User: The target is cap-specific mRNA (nucleoside-2'-O-)-methyltransferase 1 from Dictyostelium discoideum, and the binder is an antibody Fv.

Target: IFINRAAVKMANIDKLADLLTPIIPVPGKPRDFIYFGDVCAGPGGFTEYVYWKKTRGGKIKGEEGLDLDDVVKGFGFTIKGQCDWNVEKFSKQIPIHNFVKEYGLDDTGNILKSENIRDFSSKVFYNTNGFGLQLFLADGGINTDGKESLQELMLQQLILCQILTMFETIGRGGNFVCKIFDTFTPFTIGLLYLVYQHFQSFSIVKPFTSRPLNSERYIICKNFL

Starting design: VH: QVQLVQSGAEVKKPGSSVKVSCKASGYDFSDYAMHWVRQAPGQGLEWIGIIIPDMGYIAYNQKFKGRATITADKSTSTAYMELSSLRSEDTAVYYCARERVTYRKRFYGMDSWGQGTLVTVSS VL: QIQLTQSPSSLSASVGDRVTITCSASSSISYMYWYQQKPGKAPKAWIYKASSRQSGVPSRFSGSGSGTDYTLTISSLQPEDFATYYCQQSYSTPLTFGGGTKVEIK

Folding the sequences together gives this model.
Amino acid sequence: IFINRAAVKMANIDKLADLLTPIIPVPGKPRDFIYFGDVCAGPGGFTEYVYWKKTRGGKIKGEEGLDLDDVVKGFGFTIKGQCDWNVEKFSKQIPIHNFVKEYGLDDTGNILKSENIRDFSSKVFYNTNGFGLQLFLADGGINTDGKESLQELMLQQLILCQILTMFETIGRGGNFVCKIFDTFTPFTIGLLYLVYQHFQSFSIVKPFTSRPLNSERYIICKNFL
Amino acid sequence: QVQLVQSGAEVKKPGSSVKVSCKASGYDFSDYAMHWVRQAPGQGLEWIGIIIPDMGYIAYNQKFKGRATITADKSTSTAYMELSSLRSEDTAVYYCARERVTYRKRFYGMDSWGQGTLVTVSS
Amino acid sequence: QIQLTQSPSSLSASVGDRVTITCSASSSISYMYWYQQKPGKAPKAWIYKASSRQSGVPSRFSGSGSGTDYTLTISSLQPEDFATYYCQQSYSTPLTFGGGTKVEIK
Repeated sequence: IFINRAAVKMANIDKLADLLTPIIPVPGKPRDFIYFGDVCAGPGGFTEYVYWKKTRGGKIKGEEGLDLDDVVKGFGFTIKGQCDWNVEKFSKQIPIHNFVKEYGLDDTGNILKSENIRDFSSKVFYNTNGFGLQLFLADGGINTDGKESLQELMLQQLILCQILTMFETIGRGGNFVCKIFDTFTPFTIGLLYLVYQHFQSFSIVKPFTSRPLNSERYIICKNFL
Repeated sequence: QVQLVQSGAEVKKPGSSVKVSCKASGYDFSDYAMHWVRQAPGQGLEWIGIIIPDMGYIAYNQKFKGRATITADKSTSTAYMELSSLRSEDTAVYYCARERVTYRKRFYGMDSWGQGTLVTVSS
Repeated sequence: QIQLTQSPSSLSASVGDRVTITCSASSSISYMYWYQQKPGKAPKAWIYKASSRQSGVPSRFSGSGSGTDYTLTISSLQPEDFATYYCQQSYSTPLTFGGGTKVEIK
């Protein structure tokens, strides 16, 4: 049982969309193995869910059964500091010792800087032997209250950078889940149409655990072409 | 009703090639992978390879890489397996078998099989 | 590649007998699959995910196991159960089958 609201949200999205079973296997790995990326998502609720699900609630502990490196491996990227990764707060029964924290070239975790995106992408490419990620998660956002025009521009930049990082790291057949808010601007609609063109399926959902008045939505994209 | 109907039995000489077809009906061809599996007389089952037509993905058992060619035609819902440089030990019944690869009910295995195609390799 | 060792290779039993077939994997896997094959016919999917029966499979068939050791059990053998049973792993490529267990009715 998760104690993190974000992990429960991810569980609901996964139940709808079946995100953790890759259509194309990673060579040299079991058919159900995934590499995944989780950006802008500290302290790590989505990552906690993915590890919990793939390890069957920790039952596959490395010494007693399957090797964790044959089950799942994640690459995290988020702002360094107060909203950083806090893997120590995860359920103790979930093995996550192979999870990789990345902060980019300048060590800040700022996804809005192109050199940090390039650095993260290069490390993912190297560590996946060029096969890329089977799941890309992006849960970044800023609560906007009262200053929509300026904050909308900043959110457009964030969404763009998350999508760019996804395109640089996702492998063929990979799945993409990304938080969005409003889809009214021509810029955001254009980005979503571009993403739509590159996946076998595309949908927009509001998870049951989201607050009713929150404008939060998730795009769910399956099977990168 | 799900059906996988394979082409008829063939007799081949050593060194030649054979191409076996498998026509699928009664389901959405794009939701499934197609496996090829063979069974020599009195012997067990041996996996040859897999195709996922909608993704253009093909993989082979290393034993057959270089001799086996697996293809599919989505417009006719038909999969093909060609085996070249035939030897007497390639005498077997060749099966196609589907596996669901999209959405739910994954890991249900090879849930429908073709009737099999006997390929006999003799001089 | 993962080798599957099935035991026994054949057996003879009477109607009503309890029959147990074992399948051992050379390394730990997530799931085991079982297929039934009658002479001259294609294999039929029988058990998936180690313990779940395919549609139409009688309740006298049960599967169990985890890690490397798996079993298929027929609680009360019937005349229509004579066949060869194969275990199969889909955990990693190449996909592999056990050598088969031929069940004959006395």

How does this design sit?

Advisor: All structures and outcomes here are computed predictions, unconfirmed by experiment. Numbering is sequential along each chain.

The antibody mainly covers the target loop from Thr21 to Arg31. In CDR-H2, heavy-chain Ile52, Met55 and Tyr57 lie along target Ile23, Ile24 and Pro25. In CDR-H3, heavy-chain Glu99 forms a salt bridge with target Arg31, which the light chain also contacts. Each trial modifies the template, meaning the best design so far.

User: What does heavy-chain Val101Thr + Arg106Val do?

Advisor: The predicted effect is strongly negative. In the template's CDR-H3, Val101 rests against target Ile23, while Arg106 hydrogen-bonds to the backbone of target Thr21 and Pro22. The pair may weaken both kinds of contact, but the variant has no reliable pose, and neither substitution can be blamed alone.

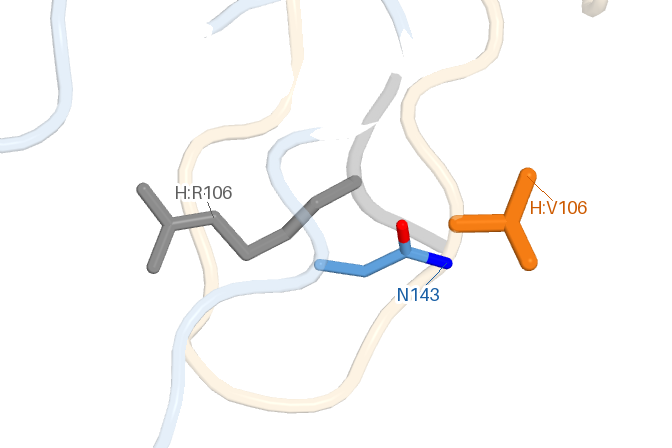
Heavy-chain Arg106Val near target Asn143, overlaid in the variant's pose, with the old side chain gray, the new orange and target residues blue. Dashes in these pictures mark polar contacts in a single prediction; the discussion ignores those that don't recur across predictions.

User: And light-chain Tyr91Val?

Advisor: It is far inferior by the score. This CDR-L3 tyrosine lies against target Pro30 and shares a backbone-to-backbone hydrogen bond with target Arg31. Aromatic rings pair well with proline, so losing the ring may matter, though the variant cannot be placed with confidence.

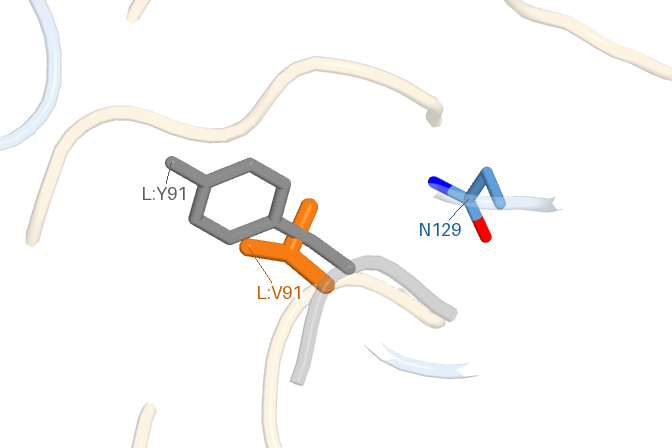
Light-chain Tyr91Val near target Asn129, overlaid in the variant's pose.

User: What about heavy-chain Val101Leu + Lys105Asn?

Advisor: This pair is expected to help, and it becomes the template. Leu101 keeps the contact with target Ile23, perhaps fitting it better with its longer reach. Also in CDR-H3, Lys105 has no steady partner, whereas Asn105 grazes target Asp18. Light-chain Ser90 gains a hydrogen bond to target Arg31. The two substitutions' contributions cannot be separated.

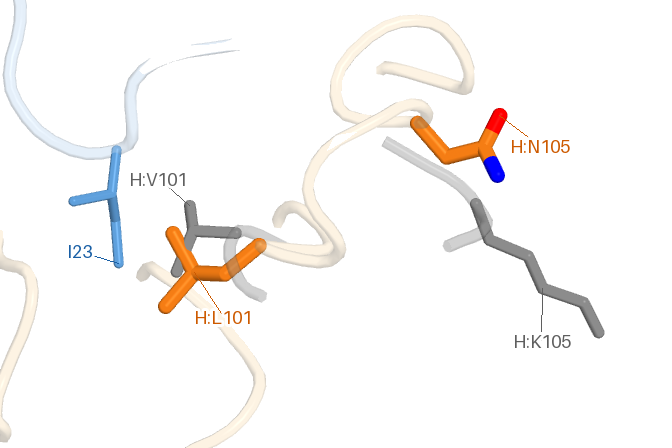
Heavy-chain Val101Leu + Lys105Asn with target Ile23.

User: How does heavy-chain Met55Gln + light-chain Tyr91Asp fare?

Advisor: It is expected to hurt greatly. Heavy-chain Met55 nestles against target Ile23, Ile24 and Asn223, and its backbone hydrogen-bonds to target Arg172. Light-chain Tyr91 covers target Pro30. Polar replacements plausibly suit these largely nonpolar contacts poorly, but no dependable pose shows what happens.

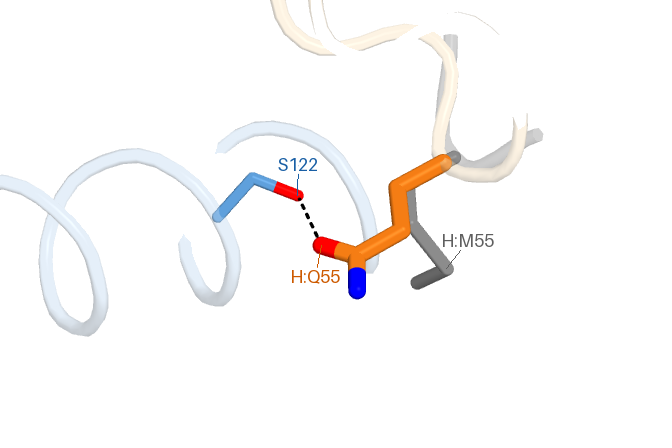
Heavy-chain Met55Gln near target Ser122, overlaid in the variant's pose.

User: And heavy-chain Met55Trp + Tyr103Arg?

Advisor: The score puts it far below the template. Tryptophan may be too bulky for methionine's place beside target Ile23 and Ile24. Arginine adds charge to CDR-H3 where Tyr103 only brushes target Ala17, Asp18 and Lys222. Either could contribute, and the new placement is uncertain.

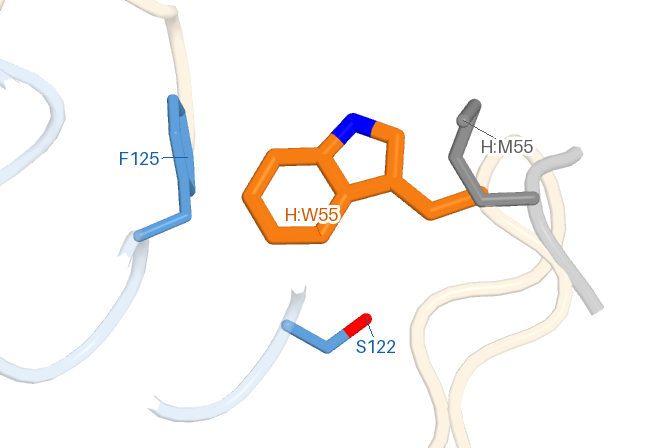
Heavy-chain Met55Trp near target Ser122 and Phe125, overlaid in the variant's pose.

User: What does heavy-chain Met55Phe + Arg106Thr do?

Advisor: The predicted effect is positive, and both are carried forward. Phe55 keeps methionine's contacts with target Ile23, Ile24, Asn223 and Arg172. In the outgoing template, heavy-chain Arg106 bonds to the backbone of target Pro22 and touches target Ile23 and Arg31, bringing two positive charges together. Threonine merely skims target Thr21, which may relieve that repulsion.

Nearby, heavy-chain Thr102 now meets target Thr21, and heavy-chain Asn105 gains hydrogen bonds to target Asp14 and the backbone of target Leu20. Neither substitution earns the credit alone.

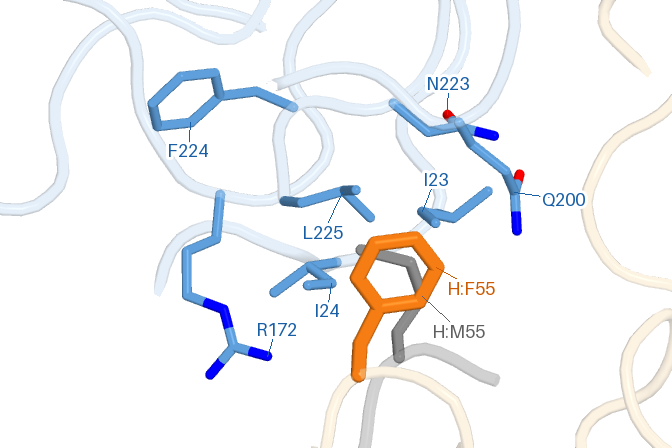
Heavy-chain Met55Phe with target residues including Ile23, Ile24, Arg172 and Asn223.

User: What about heavy-chain Phe107Arg?

Advisor: By the score, it is far inferior. This CDR-H3 ring lies against target Thr21, Arg31 and Asp32. Arginine removes the aromatic surface and could repel target Arg31, an inference with no trustworthy pose to check it against.

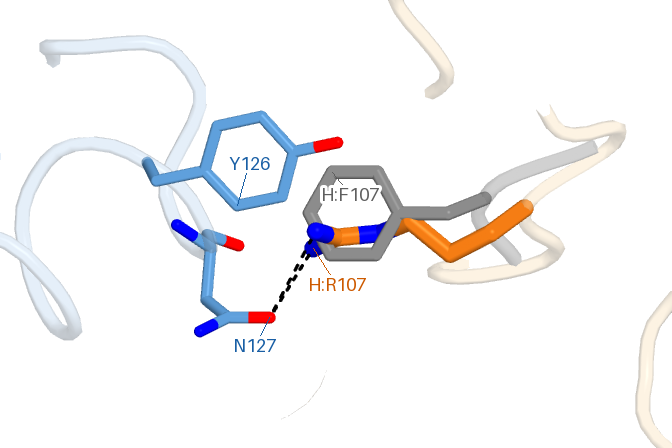
Heavy-chain Phe107Arg near target Tyr126 and Asn127, overlaid in the variant's pose.

User: And heavy-chain Thr106Ile?

Advisor: A large negative effect is predicted. Threonine has only a glancing contact with target Thr21, yet isoleucine leaves the antibody without a reliable placement. The contacts do not explain this.

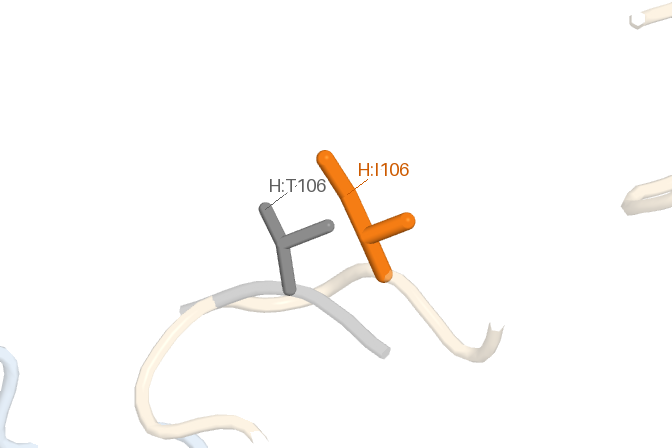
Heavy-chain Thr106Ile, with no target residue close enough to draw.

User: How does heavy-chain Phe55Trp fare?

Advisor: It is expected to hurt. The pose changes: where phenylalanine meets target Ile23, Ile24 and Asn223, tryptophan meets target Leu112, Leu153, Met154 and Gln157 instead. This suggests that the larger ring fits the original site poorly.

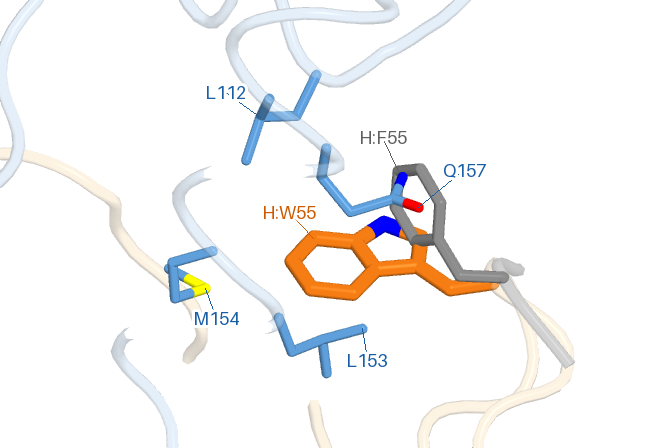
Heavy-chain Phe55Trp with target Leu112, Leu153, Met154 and Gln157, overlaid in the variant's pose.

User: What about heavy-chain Phe107Tyr?

Advisor: This variant is superior by the score and becomes the template. Tyrosine preserves the packing against target Thr21, Arg31 and Asp32 and adds hydrogen bonds to the backbone of target Pro22 and Arg31. Its hydroxyl probably satisfies polar groups that a bare ring cannot. Elsewhere, heavy-chain Phe55 gains packing against target Arg172, while heavy-chain Asn105 loses packing against target Leu20.

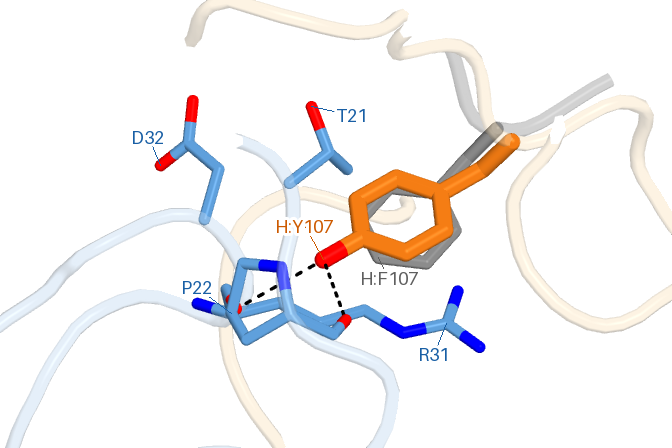
Heavy-chain Phe107Tyr with target Thr21, Pro22, Arg31 and Asp32.

User: And light-chain Leu95Arg?

Advisor: It is expected to hurt badly. This CDR-L3 leucine only lightly touches target Arg31. A longer, positive side chain might crowd or repel that residue, though the variant's pose is too uncertain to tell.

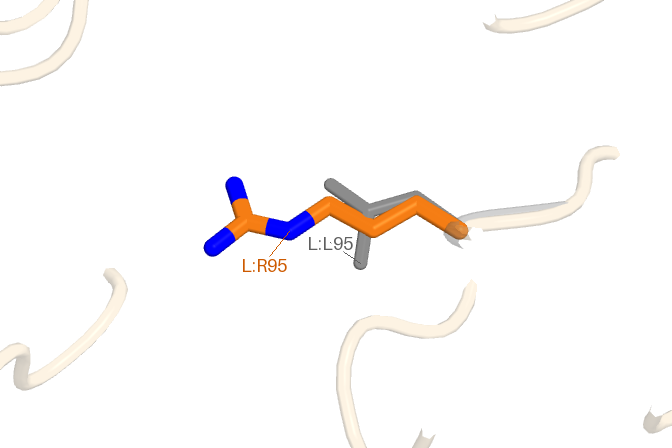
Light-chain Leu95Arg overlaid in the variant's pose, with no target residue close enough to draw.

User: What does heavy-chain Leu101Ile do?

Advisor: Its predicted effect is negative. Both isomers touch target Ile23, but other contacts shift. Heavy-chain Phe55 loses packing against target Ile24 and Arg172, and heavy-chain Thr102 loses its bond to the backbone of target Thr21. Gains, including a hydrogen bond from heavy-chain Asp54 to target Gln200, apparently do not compensate. Branching closer to the backbone may nudge the loop.

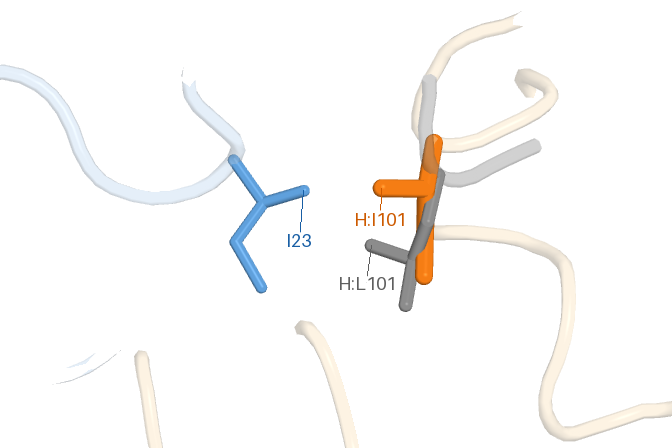
Heavy-chain Leu101Ile with target Ile23.

User: How about heavy-chain Asn105Met?

Advisor: The score rates it far inferior. Through side chain and backbone, Asn105 hydrogen-bonds with target Asp14, Asp18, Leu20 and Thr21. Methionine lies against target Leu20, Thr21, Lys53 and Lys54, keeping only its backbone bond to Thr21. Heavy-chain Thr102 and Arg104 gain bonds to the target backbone, but heavy-chain Phe55 loses packing against target Arg172, Gln200 and Leu225. Nonpolar bulk seems a poor exchange for the amide's network.

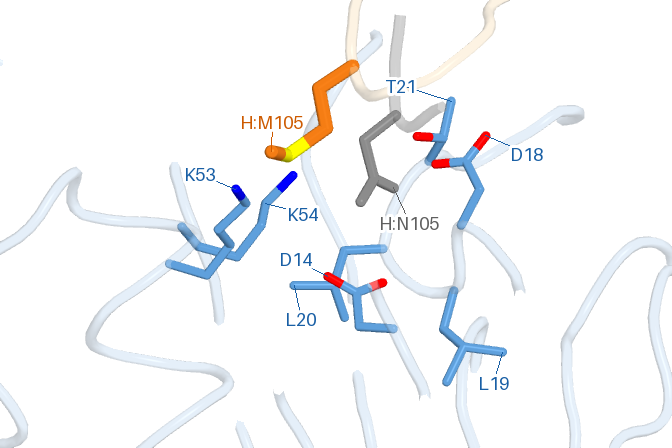
Heavy-chain Asn105Met with target residues including Asp14, Asp18, Leu20, Thr21 and Lys53.

User: And light-chain Tyr91His?

Advisor: The prediction is strongly negative. Histidine's smaller, more polar ring may not reproduce tyrosine's fit against target Pro30 or support the backbone bond to target Arg31. No convincing pose emerges.

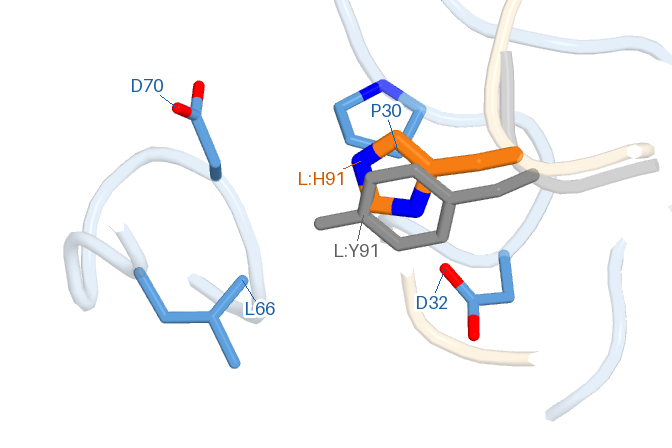
Light-chain Tyr91His with target Pro30, Asp32, Leu66 and Asp70.

User: Which design is best overall, and what does this target want?

Advisor: The best carries heavy-chain Met55Phe + Val101Leu + Lys105Asn + Arg106Thr + Phe107Tyr. It is far superior to the start by the score, with a confidently predicted interface.

Final design: VH: QVQLVQSGAEVKKPGSSVKVSCKASGYDFSDYAMHWVRQAPGQGLEWIGIIIPDFGYIAYNQKFKGRATITADKSTSTAYMELSSLRSEDTAVYYCARERLTYRNTYYGMDSWGQGTLVTVSS VL: QIQLTQSPSSLSASVGDRVTITCSASSSISYMYWYQQKPGKAPKAWIYKASSRQSGVPSRFSGSGSGTDYTLTISSLQPEDFATYYCQQSYSTPLTFGGGTKVEIK

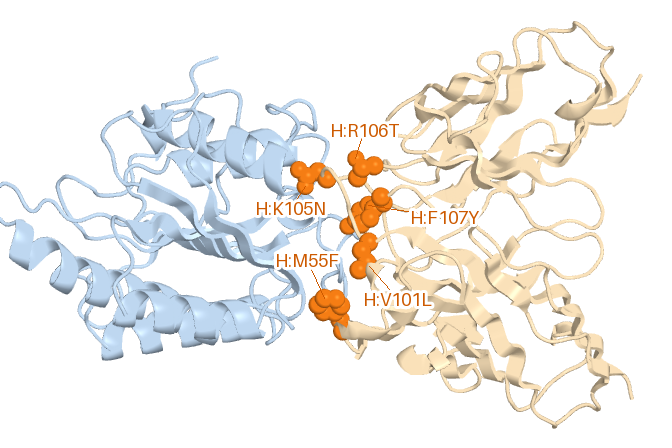
The final complex, with the target pale blue, the binder pale orange and side chains that differ from the start as orange spheres.

The predictions favor hydrophobic cover for target Ile23, Ile24 and Pro25, supplied by heavy-chain Phe55, Tyr57 and Leu101. Around target Asp14 to Thr21, they favor small hydrogen-bonding side chains, heavy-chain Thr102 and Asn105. Target Pro30 to Asp32 takes aromatic rings and polar partners: heavy-chain Tyr107 and acidic Glu99, with light-chain Tyr31, Ser90 and Tyr91.

In the heavy chain, they disfavor tryptophan at 55, isoleucine at 101 or 106, and methionine at 105. They also favor keeping light-chain Tyr91 and avoiding arginine near target Arg31, at heavy-chain 107 or light-chain 95.